# Antibody Fv variants against a STAS/SEC14 domain-containing protein

The target is a STAS/SEC14 domain-containing protein from Alphaproteobacteria.

Target sequence: MSLHFQPIHLSDTERQILFVDGGVVAVLVRLSDAHGDEAGRWSLEAGFGRVGDPNPPTFESLDEAQAWIKGQIG

Starting Fv, numbered sequentially along VH and VL: VH: QVQLQQWGAGLLKPSETLSLTCAVYGGSFSGHLYSWIRQPPGKGLEWIGEINDRGYALYNPSLKSRVTMSVDTSKNQFSLKVSSVTAADTAVYFCARLTDDNFIVDVWGKGTTVTVSS VL: QSVLTQPPSASGTPGQRVSISCSGSSSNIELVFVWWYQQLPGTAPKLLIFGNDERPSGVPDRFSGSKSGTSASLAISGLRSEDEADYYCAAQDIIQIMVVFGTGTKVTVL

Modelled complex:
Amino acid sequence: MSLHFQPIHLSDTERQILFVDGGVVAVLVRLSDAHGDEAGRWSLEAGFGRVGDPNPPTFESLDEAQAWIKGQIG
Amino acid sequence: QVQLQQWGAGLLKPSETLSLTCAVYGGSFSGHLYSWIRQPPGKGLEWIGEINDRGYALYNPSLKSRVTMSVDTSKNQFSLKVSSVTAADTAVYFCARLTDDNFIVDVWGKGTTVTVSS
Amino acid sequence: QSVLTQPPSASGTPGQRVSISCSGSSSNIELVFVWWYQQLPGTAPKLLIFGNDERPSGVPDRFSGSKSGTSASLAISGLRSEDEADYYCAAQDIIQIMVVFGTGTKVTVL
């Protein structure tokens, strides 16, 4: 299993797409100042497949997000 | 070697609920994703949604209000319900299994023709 | 409703090369990988290409895929009568959070 991040620029704030073996497993967005204490953290905007979760955590770093996503994939 | 067998009622009246079931044979159920894709007569493929082996689903936003998918891991089965059907829901409905590695369909069911009377 | 655009038909004679385009957007083809499916008459679709240009085991190397910007292409070289089928591109869409299919291309072998 090979995972890598790709930054994207779609009219919104910072986003990262996380890939595994040619498919997207997650879309992460960096939370803006409007999110108060959570500003600057990463949120799971979308999870495909086994990454999907109704209440995902927010993450302090992309490394933390990747570790959590790996745990969801197994 | 892996096979999908699908079944359910093929003729419905408007406003009824479409209900289809798909079973996995000859391979593992756990560790895979499952999907339903439909194809109206003479038209292209439309993704209805996908569901993981924990029962968490993503749905096509245009259908989300009327669609429910579920899994039954004890039977190696997954299911589709589409409520409030109209003639626009007439299609061949395929169940599908996805690989873990690439999120691609590796096995398709043979399809179930569903006709909603006008 | 999000769809990927394909020409409705393409044709060739045996031995020729046929190319099928697939046009998408920045929320799908440009950013993510493209799959291609073959649907023979009266059957379920079958995976033909994944990861833009990779063939699963058992798919002949006369099928090839490519991607540039918001567009993808499937090429069939050495066209054979058994290639007469419908062909669909597909991709994840990261804004709609779904899988989108192309409109489909019927390939006819003359």

All structures and effects on binding described here are computational predictions rather than measurements.

## 1. VH Leu33 to Val and VH Tyr56 to Trp

These edits yield a likely better binder than the starting Fv. In CDR-H1, the shorter Val33 keeps the contact with target Gly49 and adds Arg50. In CDR-H2, Trp56 covers the same target loop as tyrosine, Gly52 to Pro54. VL contacts also rearrange, so the source of the gain is uncertain. This design becomes the baseline.

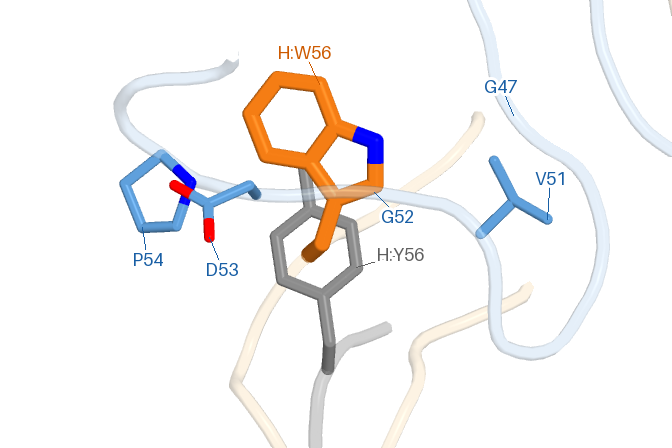
VH Tyr56 to Trp near target Gly52 to Pro54, with the old side chain gray, the new one orange and target residues blue. Here and below, any dashes link polar atoms that lie close in one sampled model; only those that persist from model to model count as bonds in the text.

## 2. VH Trp56 to Tyr and VL Phe33 to Asn

On this prediction, the pair would make binding stronger. The restored VH Tyr56 gives up target Pro54 but hydrogen-bonds to the backbone of Gly47. In CDR-L1, Asn33 replaces packing against target Asp21 with a bond to its backbone. Polar groups plausibly suit these exposed stretches of main chain, and both edits enter the baseline.

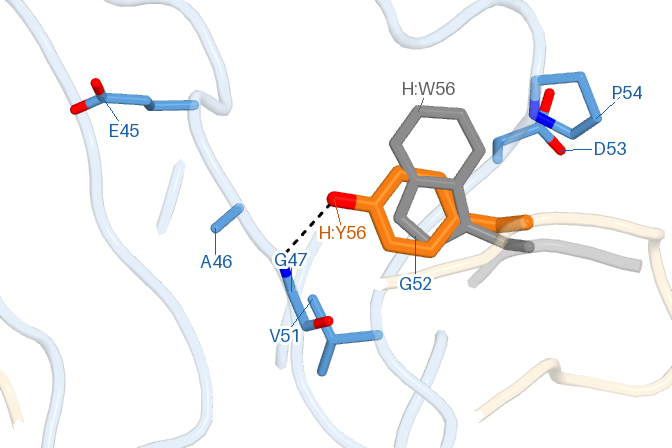
VH Trp56 to Tyr beside target Gly47, Gly52 and Asp53.

## 3. VH Gly55 to Gln and VH Asp100 to Phe

The edits are predicted to spare affinity for the target. VH Gln55 loses a marginal contact with target Pro54, while Phe100 in CDR-H3 only grazes target Arg50. Neither larger side chain finds much to hold, and the baseline stays.

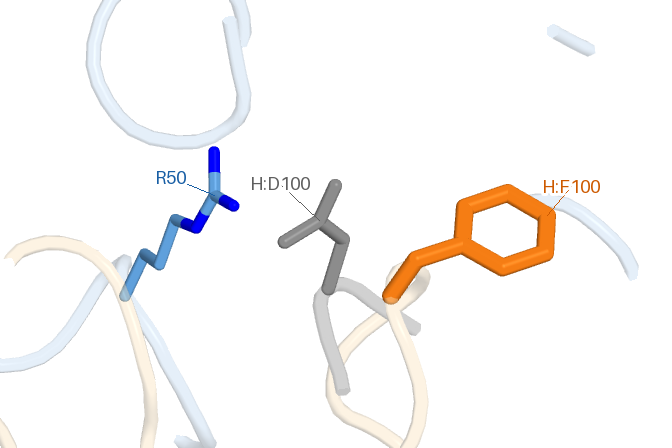
VH Asp100 to Phe near target Arg50.

## 4. VL Asn33 to Asp and VL Ile94 to Val

This design is predicted to be on par with the baseline, which is retained. VL Asp33 loses the bond to target Asp21 but keeps a backbone-to-backbone bond with Gly22. In CDR-L3, Val94 still meets target Ile17 but no longer reaches Ile8. Both lost contacts appear dispensable.

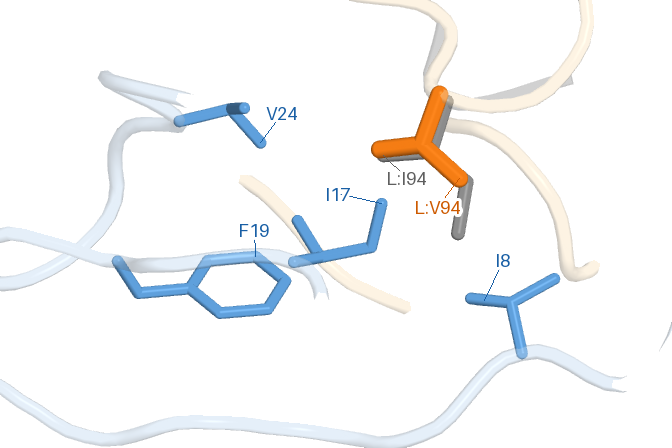
VL Ile94 to Val among target Ile8, Ile17, Phe19 and Val24.

## 5. VH Tyr56 to Asn and VL Gln92 to Gly

As modelled, these edits would make binding far weaker, and they are dropped. VH Asn56 no longer reaches target Gly47. In CDR-L3, Gly92 forfeits glutamine's bond to the target Val24 backbone and its packing against Val24 and Phe48. New backbone bonds from VH Asn102 apparently cannot compensate.

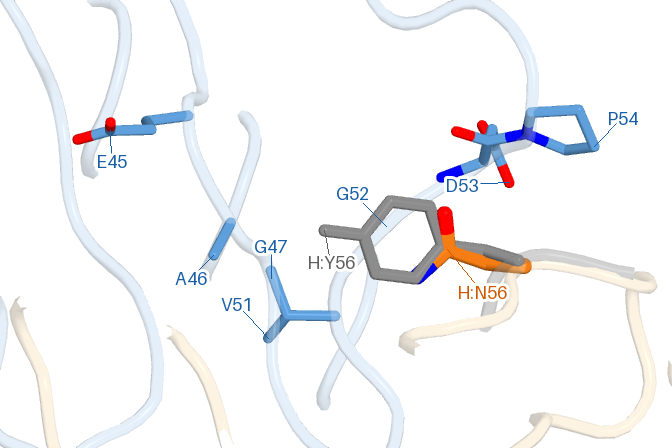
VH Tyr56 to Asn beside target Gly47, Gly52 and Asp53.

## 6. VH Tyr56 to His and VL Gln92 to Trp

The pair severely compromises predicted affinity. VH His56 touches only target Gly52, while VL Trp92 lies against target Val24 and Phe48 without a hydrogen bond. The same two backbone bonds vanish as in design 5, suggesting that bulk cannot replace them.

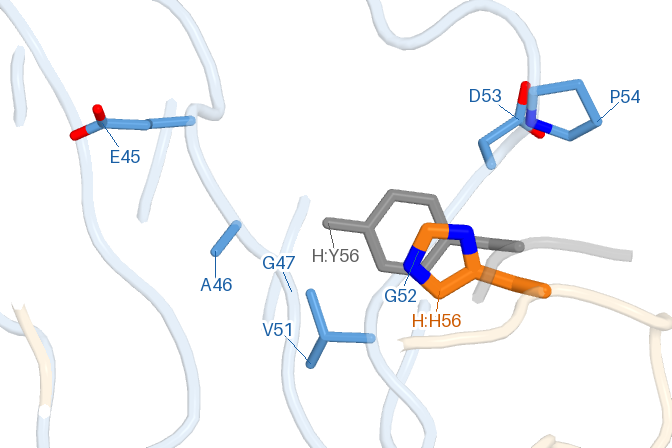
VH Tyr56 to His near target Gly47 and Gly52.

## 7. VH Gly55 to Ala and VH Tyr56 to Phe

The expected result is a poorer binder than the baseline. VH Phe56 preserves the ring's packing and adds target Pro54, but has no hydroxyl to bond with Gly47. VH Ala55 makes no lasting contact. Since design 3 tolerates glutamine there, the missing hydroxyl is the likelier cause, although it is not isolated.

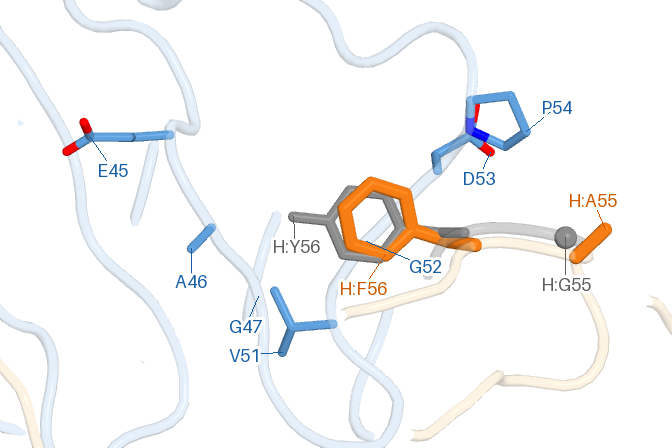
VH Gly55 to Ala and Tyr56 to Phe near target Gly47 and Pro54.

## 8. VH Val33 to Tyr and VH Glu50 to Tyr

On this prediction, the two tyrosines would weaken binding. VH Tyr33 adds a hydrogen bond to target Arg50, and Tyr50 in CDR-H2 bonds to the target backbone at Gly47 as well as Gly49. However, VH Gly31 loses its bond to target Arg50, and VL Gln92 leaves target Phe48. The large rings may displace more useful contacts than they create.

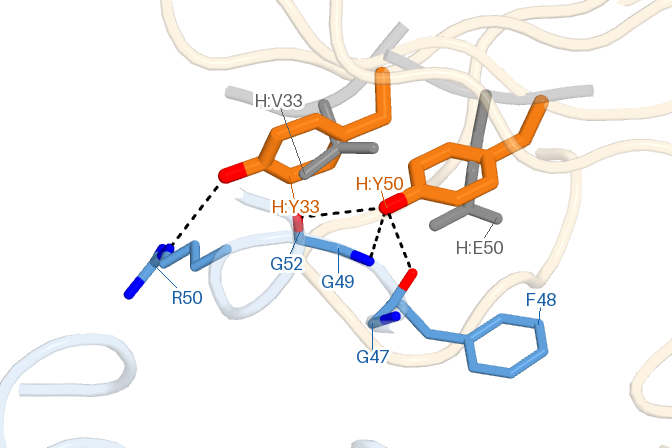
VH Val33 to Tyr and Glu50 to Tyr along target Gly47 to Arg50.

## 9. VH Phe103 to Trp and VL Leu31 to Ile

These edits leave computed affinity about the same and are not kept. In CDR-H3, Trp103 exchanges target Gly23 for Val25, Gly49, Arg50 and Ile73. In CDR-L1, Ile31 only brushes target Phe19, against which leucine rests. Either the broader tryptophan contact adds little or the two changes offset each other.

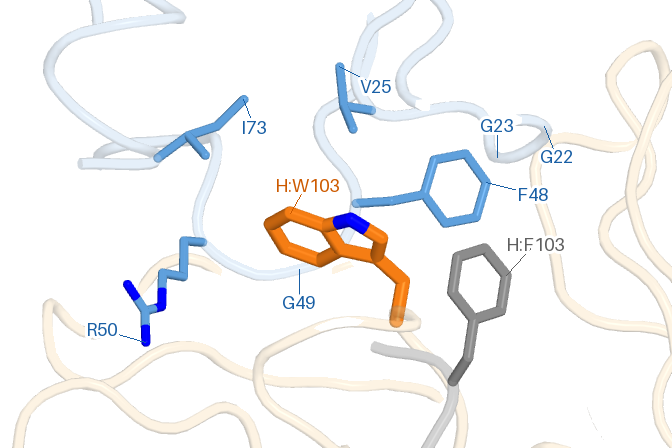
VH Phe103 to Trp among target Gly23, Val25, Arg50 and Ile73.

## 10. VH Phe103 to Asn and VL Leu31 to Ser

This pair gives a binder predicted to be better than the baseline, and both edits are carried forward. VH Asn103 leaves target Gly23 and merely skims Val25 and Phe48 to Arg50, while VL Ser31 scarcely meets target Phe19. Elsewhere, VH Glu50 gains packing against target Phe48, and VL Ile94 against target Phe19. Smaller side chains may let these neighbours settle, as the edited residues' own contacts do not explain the gain.

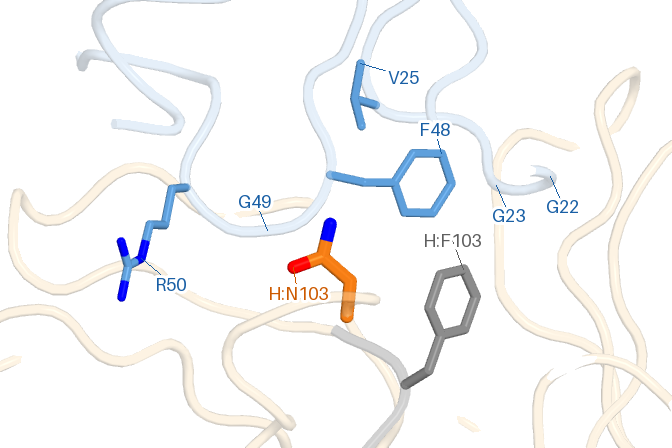
VH Phe103 to Asn near target Gly23, Val25 and Phe48.

## 11. VH Glu50 to Leu and VL Gln92 to Phe

As computed, these edits would make binding far weaker than in the new baseline. VH Leu50 loses the bond to target Gly49, and VL Phe92 keeps target Phe48 but abandons Val24. Salt bridges from VH Arg54 to target Asp53 and from VH Asp100 to target Arg50 also disappear. Hydrophobic side chains seem poorly suited to these backbone-facing positions.

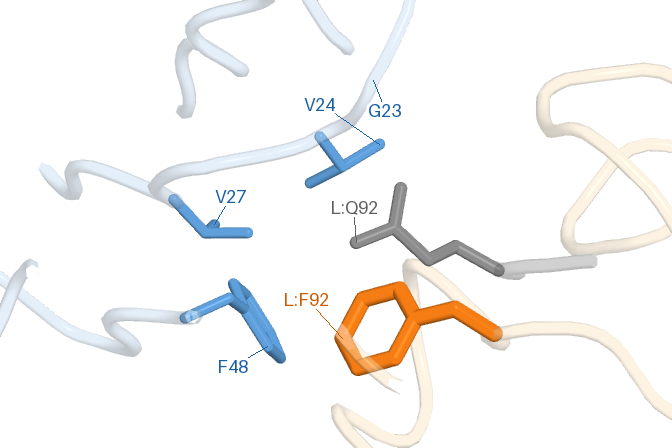
VL Gln92 to Phe beside target Val24 and Phe48.

## 12. VH Val33 to Leu and VL Met98 to Ala

The edits are expected to compromise affinity. VH Leu33 meets target Gly49 and Arg50 just as valine does, and Ala98 in CDR-L3, like methionine, only grazes target Phe48. The contacts offer no explanation, though the result agrees with design 1 in hinting at a preference for VH Val33.

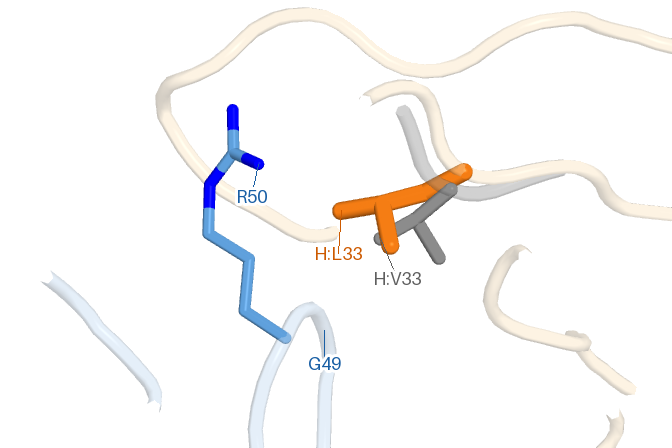
VH Val33 to Leu against target Gly49 and Arg50.

## 13. VH Arg54 to Ser and VL Asn33 to Asp

The modelled binder is on par with the baseline, which stands. In CDR-H2, Ser54 keeps the bond to the target Gly52 backbone but loses the one to Arg50 and the salt bridge with Asp53. VH Asn52 picks up the target Arg50 backbone, perhaps compensating. VL Asp33 again gives up target Asp21 at no evident cost.

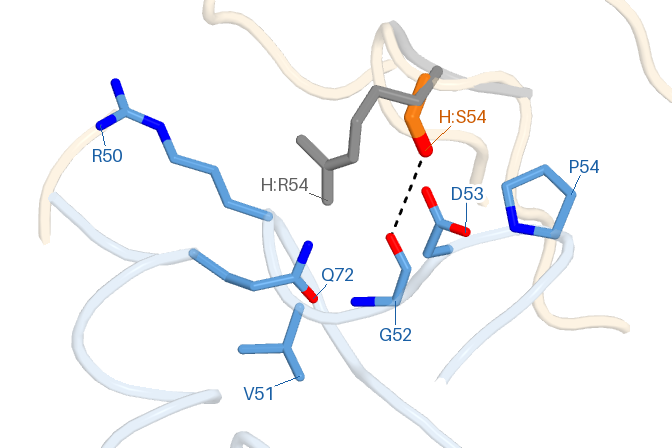
VH Arg54 to Ser near target Arg50, Gly52 and Asp53.

## 14. VH Asn103 to Gln and VL Gln92 to Met

On this prediction, the pair would make binding much weaker. VH Gln103 regains contact with target Gly23. VL Met92 preserves packing against target Val24 and Phe48 but lacks the backbone bond, and VH Glu50 loses its hold on target Phe48 and Gly49. Because methionine resembles glutamine in size, the missing VL amide is a plausible cause.

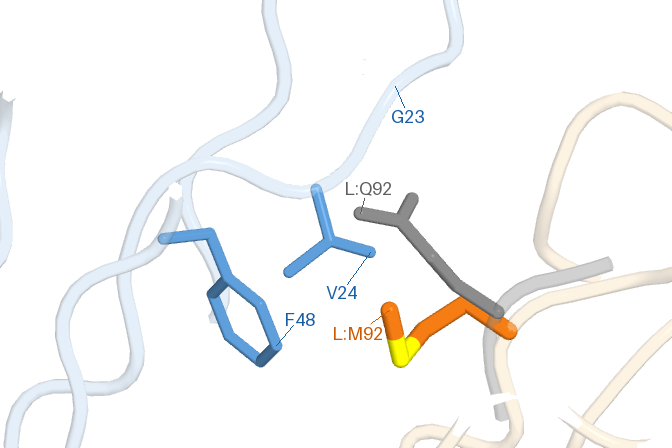
VL Gln92 to Met beside target Gly23, Val24 and Phe48.

## 15. VH Val33 to Ile and VH Asn52 to Glu

These edits sharply reduce predicted affinity and are dropped. VH Ile33 retains valine's contacts. In CDR-H2, Glu52 trades a bond to the target Gly52 backbone for a salt bridge with Arg50. VH Arg54 also loses target Gly52 and now sits near the like-charged target Arg50. The new charge may unsettle the surrounding hydrogen bonds.

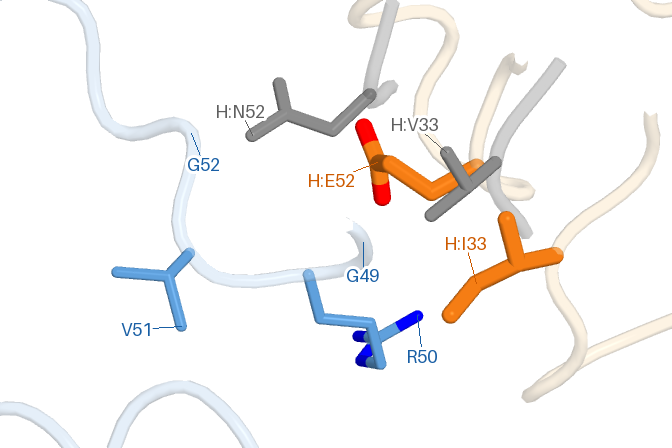
VH Val33 to Ile and Asn52 to Glu along target Gly49 to Gly52.

## What the predictions favor

Design 10 ranks highest and is predicted to bind far better than the starting Fv. It differs from the start by VH Val33 and Asn103 and VL Ser31 and Asn33.

Final sequence: VH: QVQLQQWGAGLLKPSETLSLTCAVYGGSFSGHVYSWIRQPPGKGLEWIGEINDRGYALYNPSLKSRVTMSVDTSKNQFSLKVSSVTAADTAVYFCARLTDDNNIVDVWGKGTTVTVSS VL: QSVLTQPPSASGTPGQRVSISCSGSSSNIESVNVWWYQQLPGTAPKLLIFGNDERPSGVPDRFSGSKSGTSASLAISGLRSEDEADYYCAAQDIIQIMVVFGTGTKVTVL

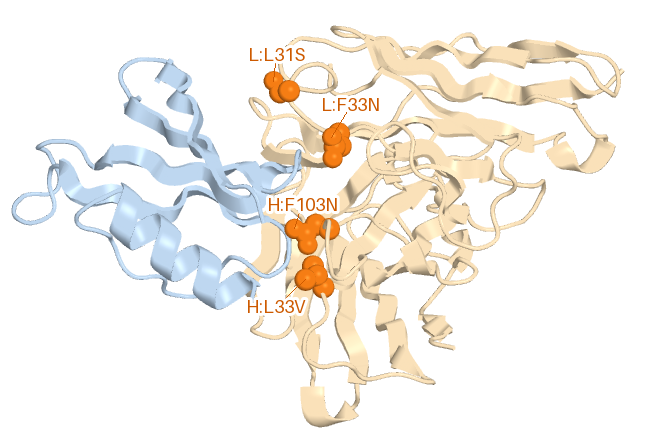
The final complex, with the target pale blue, the binder pale orange and side chains that differ from the start as orange spheres.

Because the edits come in pairs, preferences at single positions remain inferences. The predictions chiefly favor side chains that hydrogen-bond to the target's backbone: VL Gln92 to target Val24, and VH Tyr56, Glu50 and Asn52 to target Gly47, Gly49 and Gly52, respectively. Every design replacing VL Gln92 fares far worse. Around these bonds, VH Leu58 and VL Val32, Ile94, Ile95 and Ile97 cover hydrophobic target residues, including Ile8, Phe19 and Phe48.

Compact residues appear preferable nearby, with valine at VH position 33 and small polar side chains at VH position 103 and VL positions 31 and 33. VH positions 54 and 100 seem more permissive. The predictions disfavor exchanging the central backbone bonds for hydrophobic packing or a salt bridge, and crowding VH positions 33 and 50 with aromatic rings.